A nanobody against a bacterial HEPN domain

A binding site built mostly from helices poses a problem of fit as well as chemistry. On this bacterial HEPN domain-containing protein, small alanines lie among tyrosines, leucines and valines, interspersed with charged side chains. A binder has to cover the nonpolar surface without crowding it, and to satisfy whatever polar groups it takes away from water.

The target sequence is: MLLEEGDYESSVSRTYYAMFYAAEAVLLIKNLSFSSHRGVISAFGEHFIKTDIFPRDLGKEFNRAFEKRQLGDYEYTCVISKEEAREILEKGKDFVVKITEYLKDAKYM

The starting binder, a 121-residue nanobody, is: QVQLQESGGGLVQAGGSLRLSCAASGRILLVLEMGWYRQAPGKERELVATINLVGRTDYADSVRGRFTIARDNAKNTVYLQMNSLNPEDTAVYYCNAQVFELDTGELYDYWGQGTQVTVSS

Co-folded model of the target and the binder:
């Protein structure tokens, strides 16, 4: 997967939303849904990070992507380096993969 | 690359039943919501039914009680059981799925090619 030049903010935004929808999906297993991004992030931390179901790094990267997505939305470029955007993209894919593996294993809990 | 393949359409008399199937295949990480939409000649495409990953469903009022959506997560397949069909149900039925692609980890909507359902009086 290659990060497109000059599209760092869009890549971070797409990555964040992929993570967000994956987190929403896993919260549905616990019959939980929320009307805000912060509600989803907080509930994911409480139910899946604090419980050691997922490593703490996943919670950190979810919050990081949320915050950097907001900077891209309100700052008109240049707050997100190429290297940071690439790292967020890589961690975002890892996040979605780990949630996917959990959902497949837990489908019959 | 992800593909959706519908099957099960055809011609049926009013009051009859059909069962549609749609399988998602390709480089799939995870399928979230799946659903069925339909488009009759001269009309806009409309929602028929959806089902999310945990089995929660939603139905258009016009089909509630007659149609049942179900999915098999292991096969990435969604089904639509259509009972008590009437001529107003005549349309092309399209499968839709929200899919996390394996290579990118990104979420996309995919659509099938459509399958014709024709209900004769």
């Amino acid at each position: 997967m290659l990060l497109e030049e000059g599209d760092y903010e869009s890549s971070v935004s797409r990555t964040y939303y992929a993570m967000f929808y994956a987190a929403e999906a896993v919260l549905l297993i616990k019959n939980l849904s929320f009307s805000s991004h912060r509600g989803v992030i907080s509930a994911f931390g409480e139910h899946f990070i604090k419980t050691d179901i997922f490593p703490r790094d996943l919670g950190k990267e979810f919050n990081r992507a949320f915050e950097k997505r907001q900077l891209g939305d309100y700052e008109y470029t240049c707050v997100i380096s190429k290297e940071e955007a690439r790292e967020i993209l890589e961690k975002g894919k890892d996040f979605v993969v780990k949630i996917t593996e959990y959902l497949k294993d837990a489908k019959y809990m | 690359q992800v593909q959706l393949q519908e099957s099960g359409g055809g011609l049926v008399q009013a009051g009859g039943s059909l069962r549609l199937s749609c399988a998602a295949s390709g480089r799939i990480l995870l399928v979230l919501e799946m659903g069925w939409y339909r488009q009759a000649p001269g009309k806009e495409r409309e929602l028929v039914a959806t089902i999310n990953l945990v089995g929660r469903t939603d139905y258009a009022d016009s089909v509630r009680g007659r149609f049942t959506i179900a999915r098999d997560n292991a096969k990435n397949t969604v089904y639509l059981q259509m009972n008590s069909l009437n001529p107003e149900d005549t349309a092309v039925y399209y499968c839709n799925a929200q899919v996390f692609e394996l290579d990118t980890g990104e979420l996309y909507d995919y659509w099938g090619q459509g399958t014709q359902v024709t209900v004769s009086s």

Residues are numbered sequentially along each chain, with no antibody numbering scheme. Every structure and outcome here comes from computational prediction, not from experiment.

At the start, the binder's CDR1 loop lays L29 and L30 against target V96, V97, T100 and L103. CDR2 reaches target L103 through L53 and target L28 and I29 through V54. In CDR3, F100 and L107 meet target Y21, E106 forms a salt bridge with target R14, and L102 and D103 make backbone hydrogen bonds to target K93. This is the first working design, and each mutant is made from and compared with the working design of the moment.

The CDR3 mutant G105F is expected to be a weaker binder. The glycine only grazes target A18, K93 and V96, and with phenylalanine there the complex cannot be modelled with confidence. The loop may need glycine's backbone freedom, or may lack room for a ring.

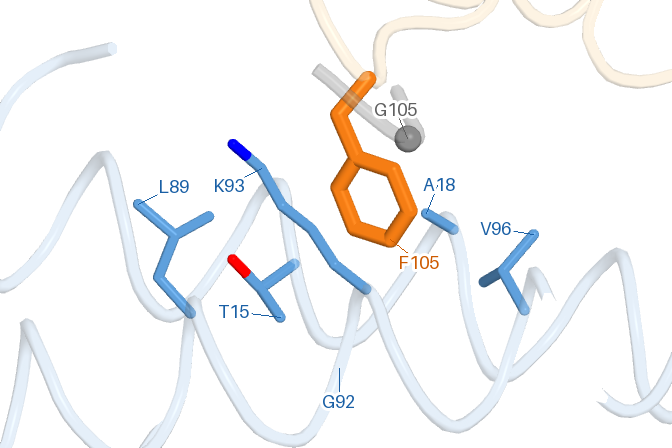
G105F near target A18, K93 and V96, with the old side chain in gray, the new one in orange and target residues in blue. Each close-up shows one of several predicted models, with close polar atoms joined by dashes; the discussion ignores those that don't recur across predictions.

For F100L, the predicted effect is strongly negative. The binder's phenylalanine rests against target A18, Y21, A22 and V96, whereas the leucine version finds no dependable binding arrangement. Keeping a side chain hydrophobic is evidently not enough to preserve the fit.

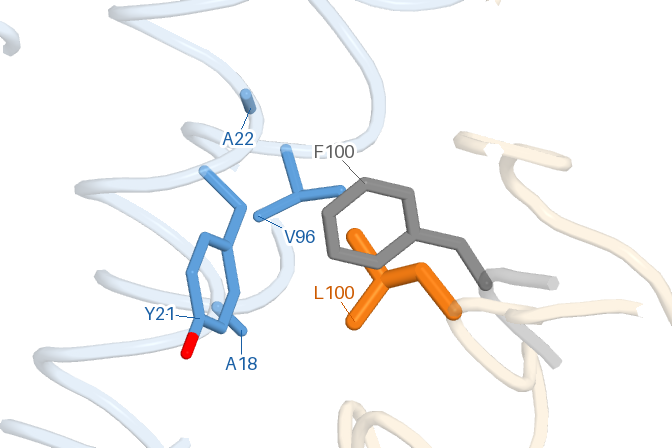
F100L with target A18, Y21, A22 and V96.

L102I is predicted to be very harmful. Binder L102 makes a backbone hydrogen bond to target K93, and the isoleucine mutant has no reliable placement. Isoleucine branches next to the main chain, which could disturb the loop shape that presents this bond.

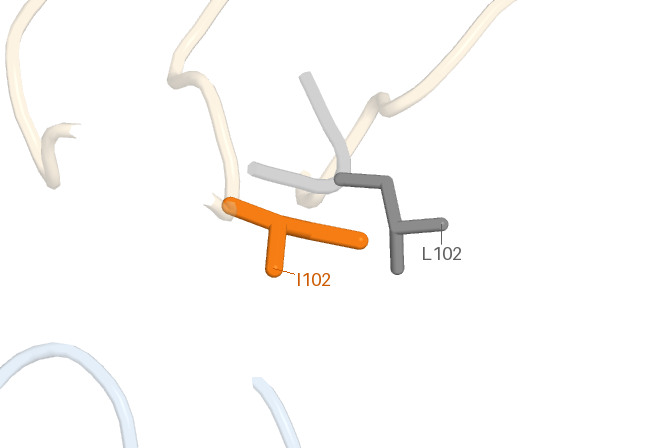
L102I, with no target residue close enough to be drawn.

F100N is expected to be a stronger binder and becomes the working design. Asparagine keeps the contacts with target A18 and V96 but gives up Y21 and A22. Binder L32 now meets target Y21 and E106 gains a hydrogen bond to target S11, while L30 loses target T100. A compact polar residue may let the neighboring loops settle better. Size alone is an unlikely explanation, since the similarly sized leucine fares badly.

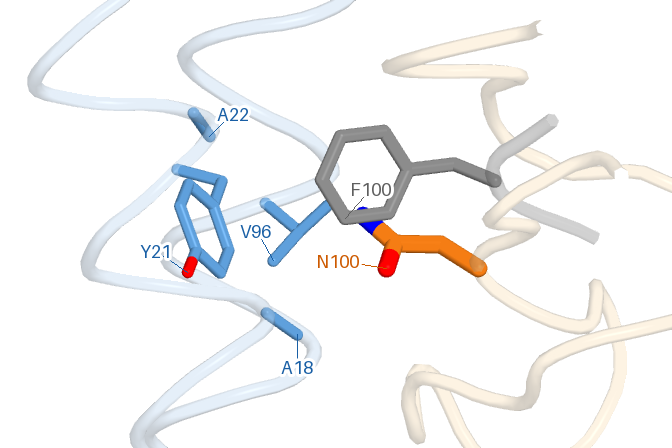
F100N with target A18, Y21, A22 and V96.

R56N in CDR2 together with T104P in CDR3 has a negative predicted effect. Arginine and asparagine both merely brush target L28. Proline presses more closely than threonine against target L89, which binder E106 now also reaches. These added contacts do not account for the decline.

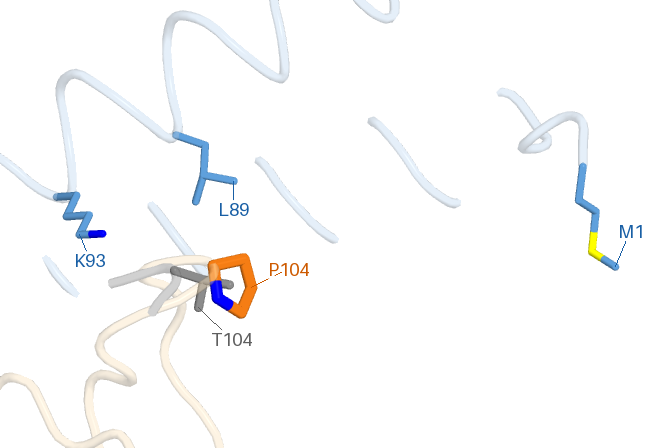
T104P with target M1, L89 and K93.

G105L is predicted to be very harmful. The glycine's faint contact with target A18 and K93 gives way to a complex of uncertain geometry. With both an aromatic and an aliphatic replacement disfavored, this CDR3 position seems to need minimal bulk or a flexible backbone.

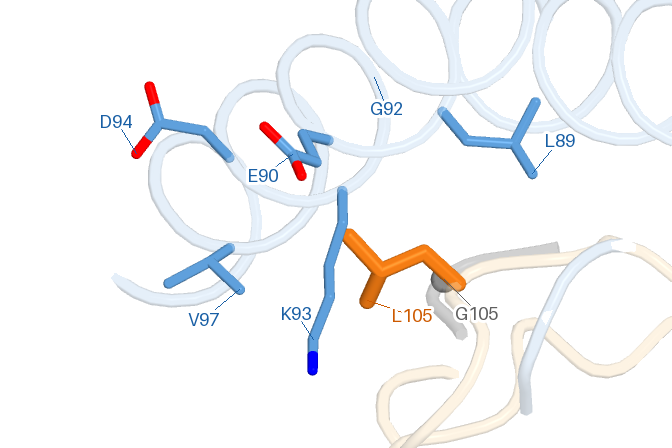
G105L laid onto the earlier design's pose, with target L89, K93 and V97.

The CDR2 double mutant L53Q with R56L is expected to be a much weaker binder. Beforehand, L53 lies against target L103 and R56 only skims target L28. Afterward, the nanobody cannot be placed reliably. A polar amide facing a leucine is a plausible cost, but the two replacements cannot be separated.

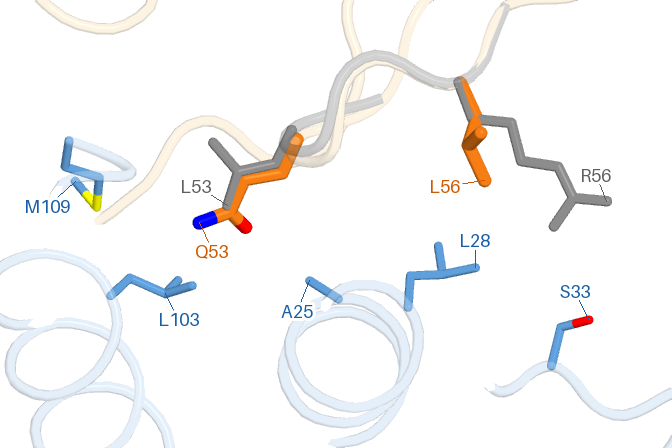
L53Q and R56L laid onto the earlier design's pose, with target A25, L28, L103 and M109.

T104P on its own has a negative predicted effect. Proline again tightens the contact with target L89, and binder E106 again joins it there. This replacement is therefore unfavorable even without R56N. Proline restricts the backbone and removes both its NH and the threonine hydroxyl, which may cost more than the extra contact returns.

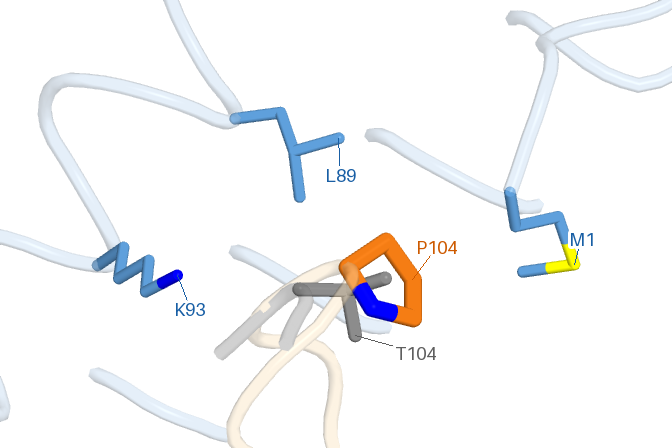
T104P with target M1, L89 and K93.

Combining L107E and Y108L in the binder's CDR3 is predicted to be very harmful. L107 covers target Y17, A18 and Y21 and shares a main-chain hydrogen bond with target R14, while binder Y108 leans against that arginine and hydrogen bonds to it. The mutant yields no trustworthy complex. Putting a charge on a nonpolar patch and removing the tyrosine could each be responsible.

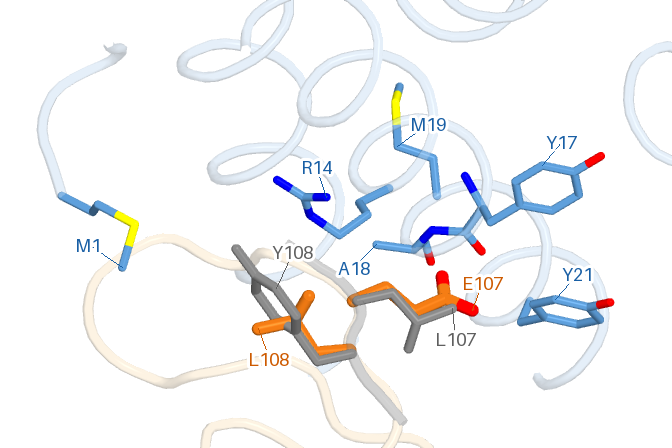
L107E and Y108L laid onto the earlier design's pose, with target R14, Y17, A18 and Y21.

In CDR1, L29F is expected to give a much weaker binder. Leucine nestles against target V96 and V97, but with phenylalanine the binding mode becomes uncertain. A broad, rigid ring probably matches the two valines less well than a branched aliphatic chain does.

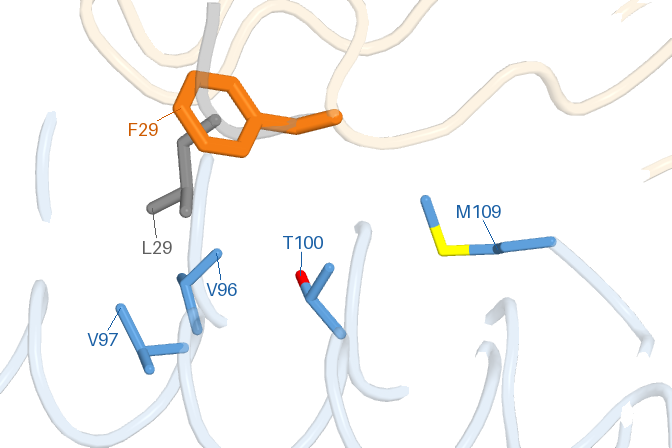
L29F with target V96, V97, T100 and M109.

L53I is predicted to be helpful and is carried into the working design. The isoleucine keeps the contact with target L103 and adds one with target M109. Moving the branch point appears to let this CDR2 residue cover more nonpolar surface with the same number of atoms.

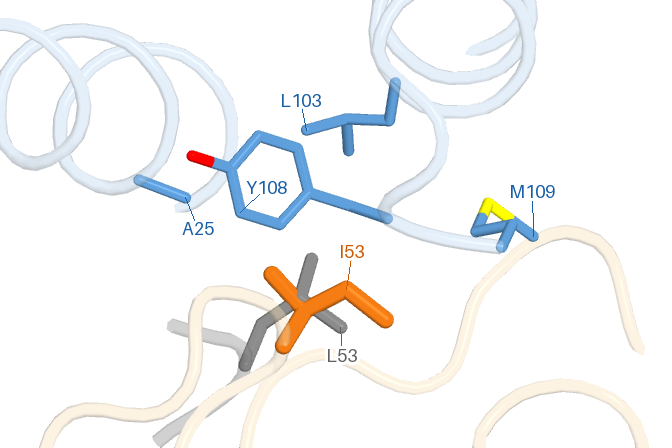
L53I with target A25, L103, Y108 and M109.

For I53F with L107I, the predicted effect is positive, and both replacements enter the working design. Phenylalanine retains target L103 and M109, extends to Y21, A25 and Y108, and makes a backbone hydrogen bond to that last tyrosine. At binder position 107, leucine lay across target Y17, A18 and Y21, whereas isoleucine sits against target R14 with a backbone hydrogen bond to it.

The whole nanobody shifts as well. Its L30 moves from target L103 and M109 to A18 and V96, its L32 gains target Y17, and its V54 leaves target I29. The ring plausibly fills a wide hydrophobic patch, but neither replacement can be credited alone.

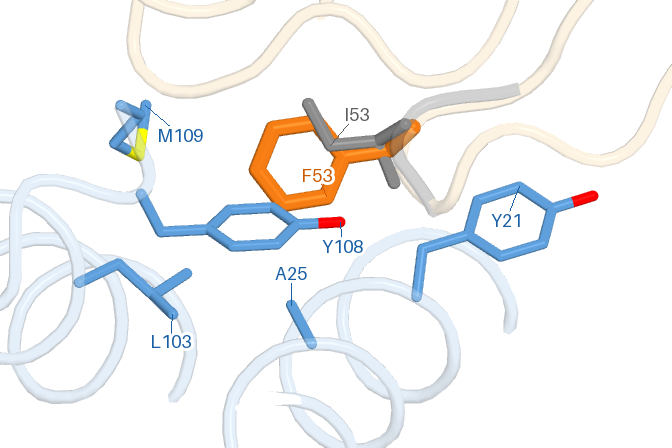
I53F with target Y21, A25, L103, Y108 and M109, the old binder laid onto the new pose.

The reversion N100F has a strongly negative predicted effect. Asparagine by now only brushes target A18 and V96, while phenylalanine bears on both and on K93, and binder L29 gains target T100. However, the backbone hydrogen bonds from binder F53 to target Y108 and from binder D103 to target K93 disappear, as does the contact of E106 with target L89. The ring seems to win local contact at the expense of the fit elsewhere.

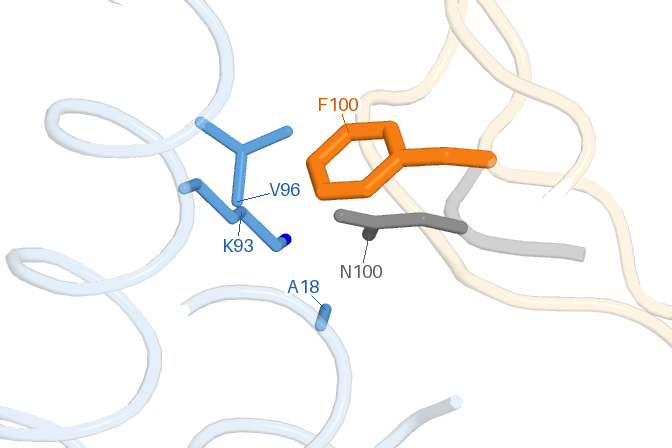
N100F with target A18, K93 and V96.

E106I is expected to be a much weaker binder. The CDR3 glutamate lies alongside target L89, yet with isoleucine no credible complex emerges. That contact does not explain the result, although the lost charge or the branching near the backbone might.

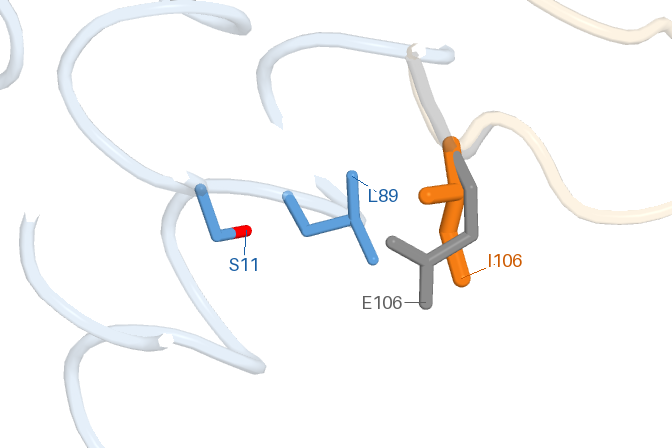
E106I laid onto the earlier design's pose, with target S11 and L89.

Together, D103Q and T104M are predicted to be very harmful. Binder D103 makes a backbone hydrogen bond to target K93, and T104 lightly touches target L89 and K93. With the two longer side chains, the nanobody's position is no longer well defined. Either might reshape this stretch of CDR3, and losing a negative charge near the lysine could contribute.

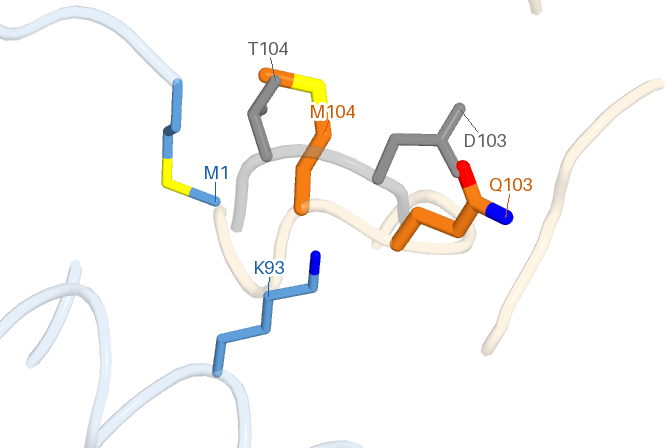
D103Q and T104M with target M1 and K93.

V54P is predicted to be harmless but brings no clear gain, so the working design keeps valine. The valine contacts target E24 and A25, and proline contacts Y21 and E24 instead. Binder F53 gains target A22 but loses its hydrogen bond to target Y108, while L30 loses target A18 and L32 loses target Y17. These changes apparently come close to cancelling.

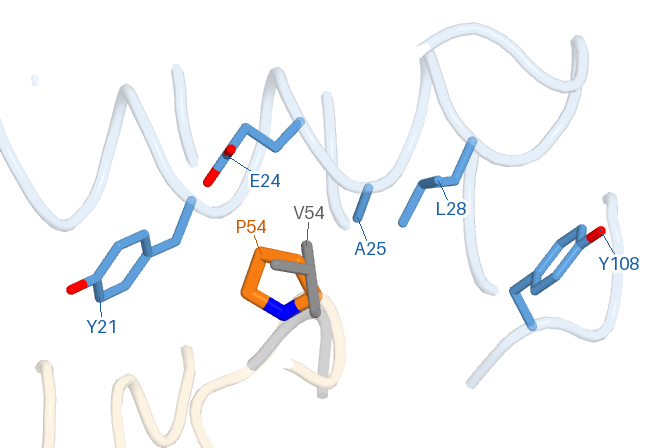
V54P with target Y21, E24, A25, L28 and Y108.

For L29Q, the predicted effect is strongly negative. The binder's leucine covers target V96 and V97, and the glutamine mutant has no convincing docked structure. Valine side chains offer an amide no hydrogen-bond partner. Taken with L29F, this suggests that both nonpolar character and shape matter here.

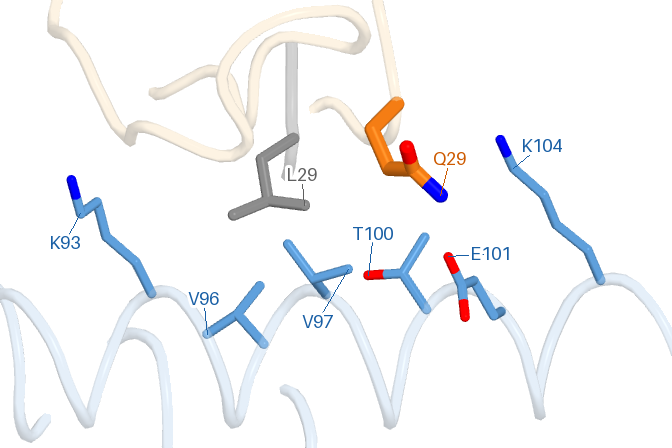
L29Q with target K93, V96, V97 and T100.

The best design overall differs from the start by L53F, F100N and L107I. Its interface is modelled with confidence, and it is expected to be a much stronger binder than the starting nanobody.

Its sequence is: QVQLQESGGGLVQAGGSLRLSCAASGRILLVLEMGWYRQAPGKERELVATINFVGRTDYADSVRGRFTIARDNAKNTVYLQMNSLNPEDTAVYYCNAQVNELDTGEIYDYWGQGTQVTVSS

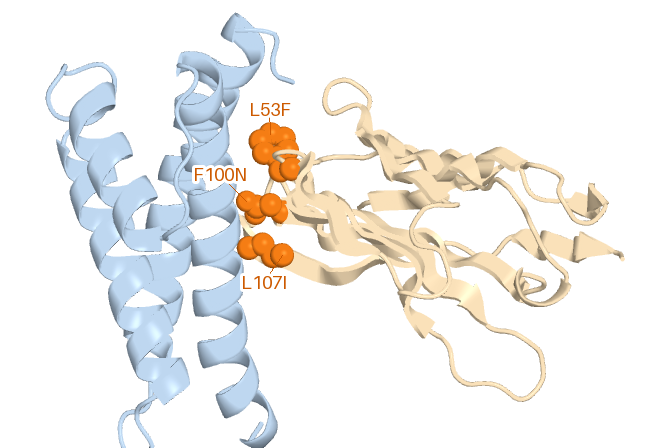
The final complex, with the target in pale blue, the binder in pale orange and the side chains that differ from the start as orange spheres.

The predictions favor a binder that covers this target's nonpolar surface with well-matched shapes. Leucine is preferred at binder position 29, against target V96 and V97, with L30 and L32 extending the cover over target Y17, A18 and Y21. Position 53 suits a hydrophobic residue that reaches target L103 and M109, and phenylalanine there, paired with isoleucine at 107, gives the best modelled result.

Polar contacts complete the predicted interface. Binder L102 and D103 make backbone hydrogen bonds to target K93, as I107 does to target R14. Salt bridges join binder D109 to target R14 and binder R56 to target E24, although neither is tested in isolation.

In CDR3, the predictions favor a compact asparagine at 100, leucine at 102, threonine at 104, glycine at 105 and glutamate at 106. They argue against leucine or phenylalanine at 100 and 105, isoleucine at 102 or 106, proline at 104, and an aromatic or polar residue at 29, while position 54 tolerates proline. On this surface, extra contact at one position is expected to help only if the surrounding loops can keep a good fit.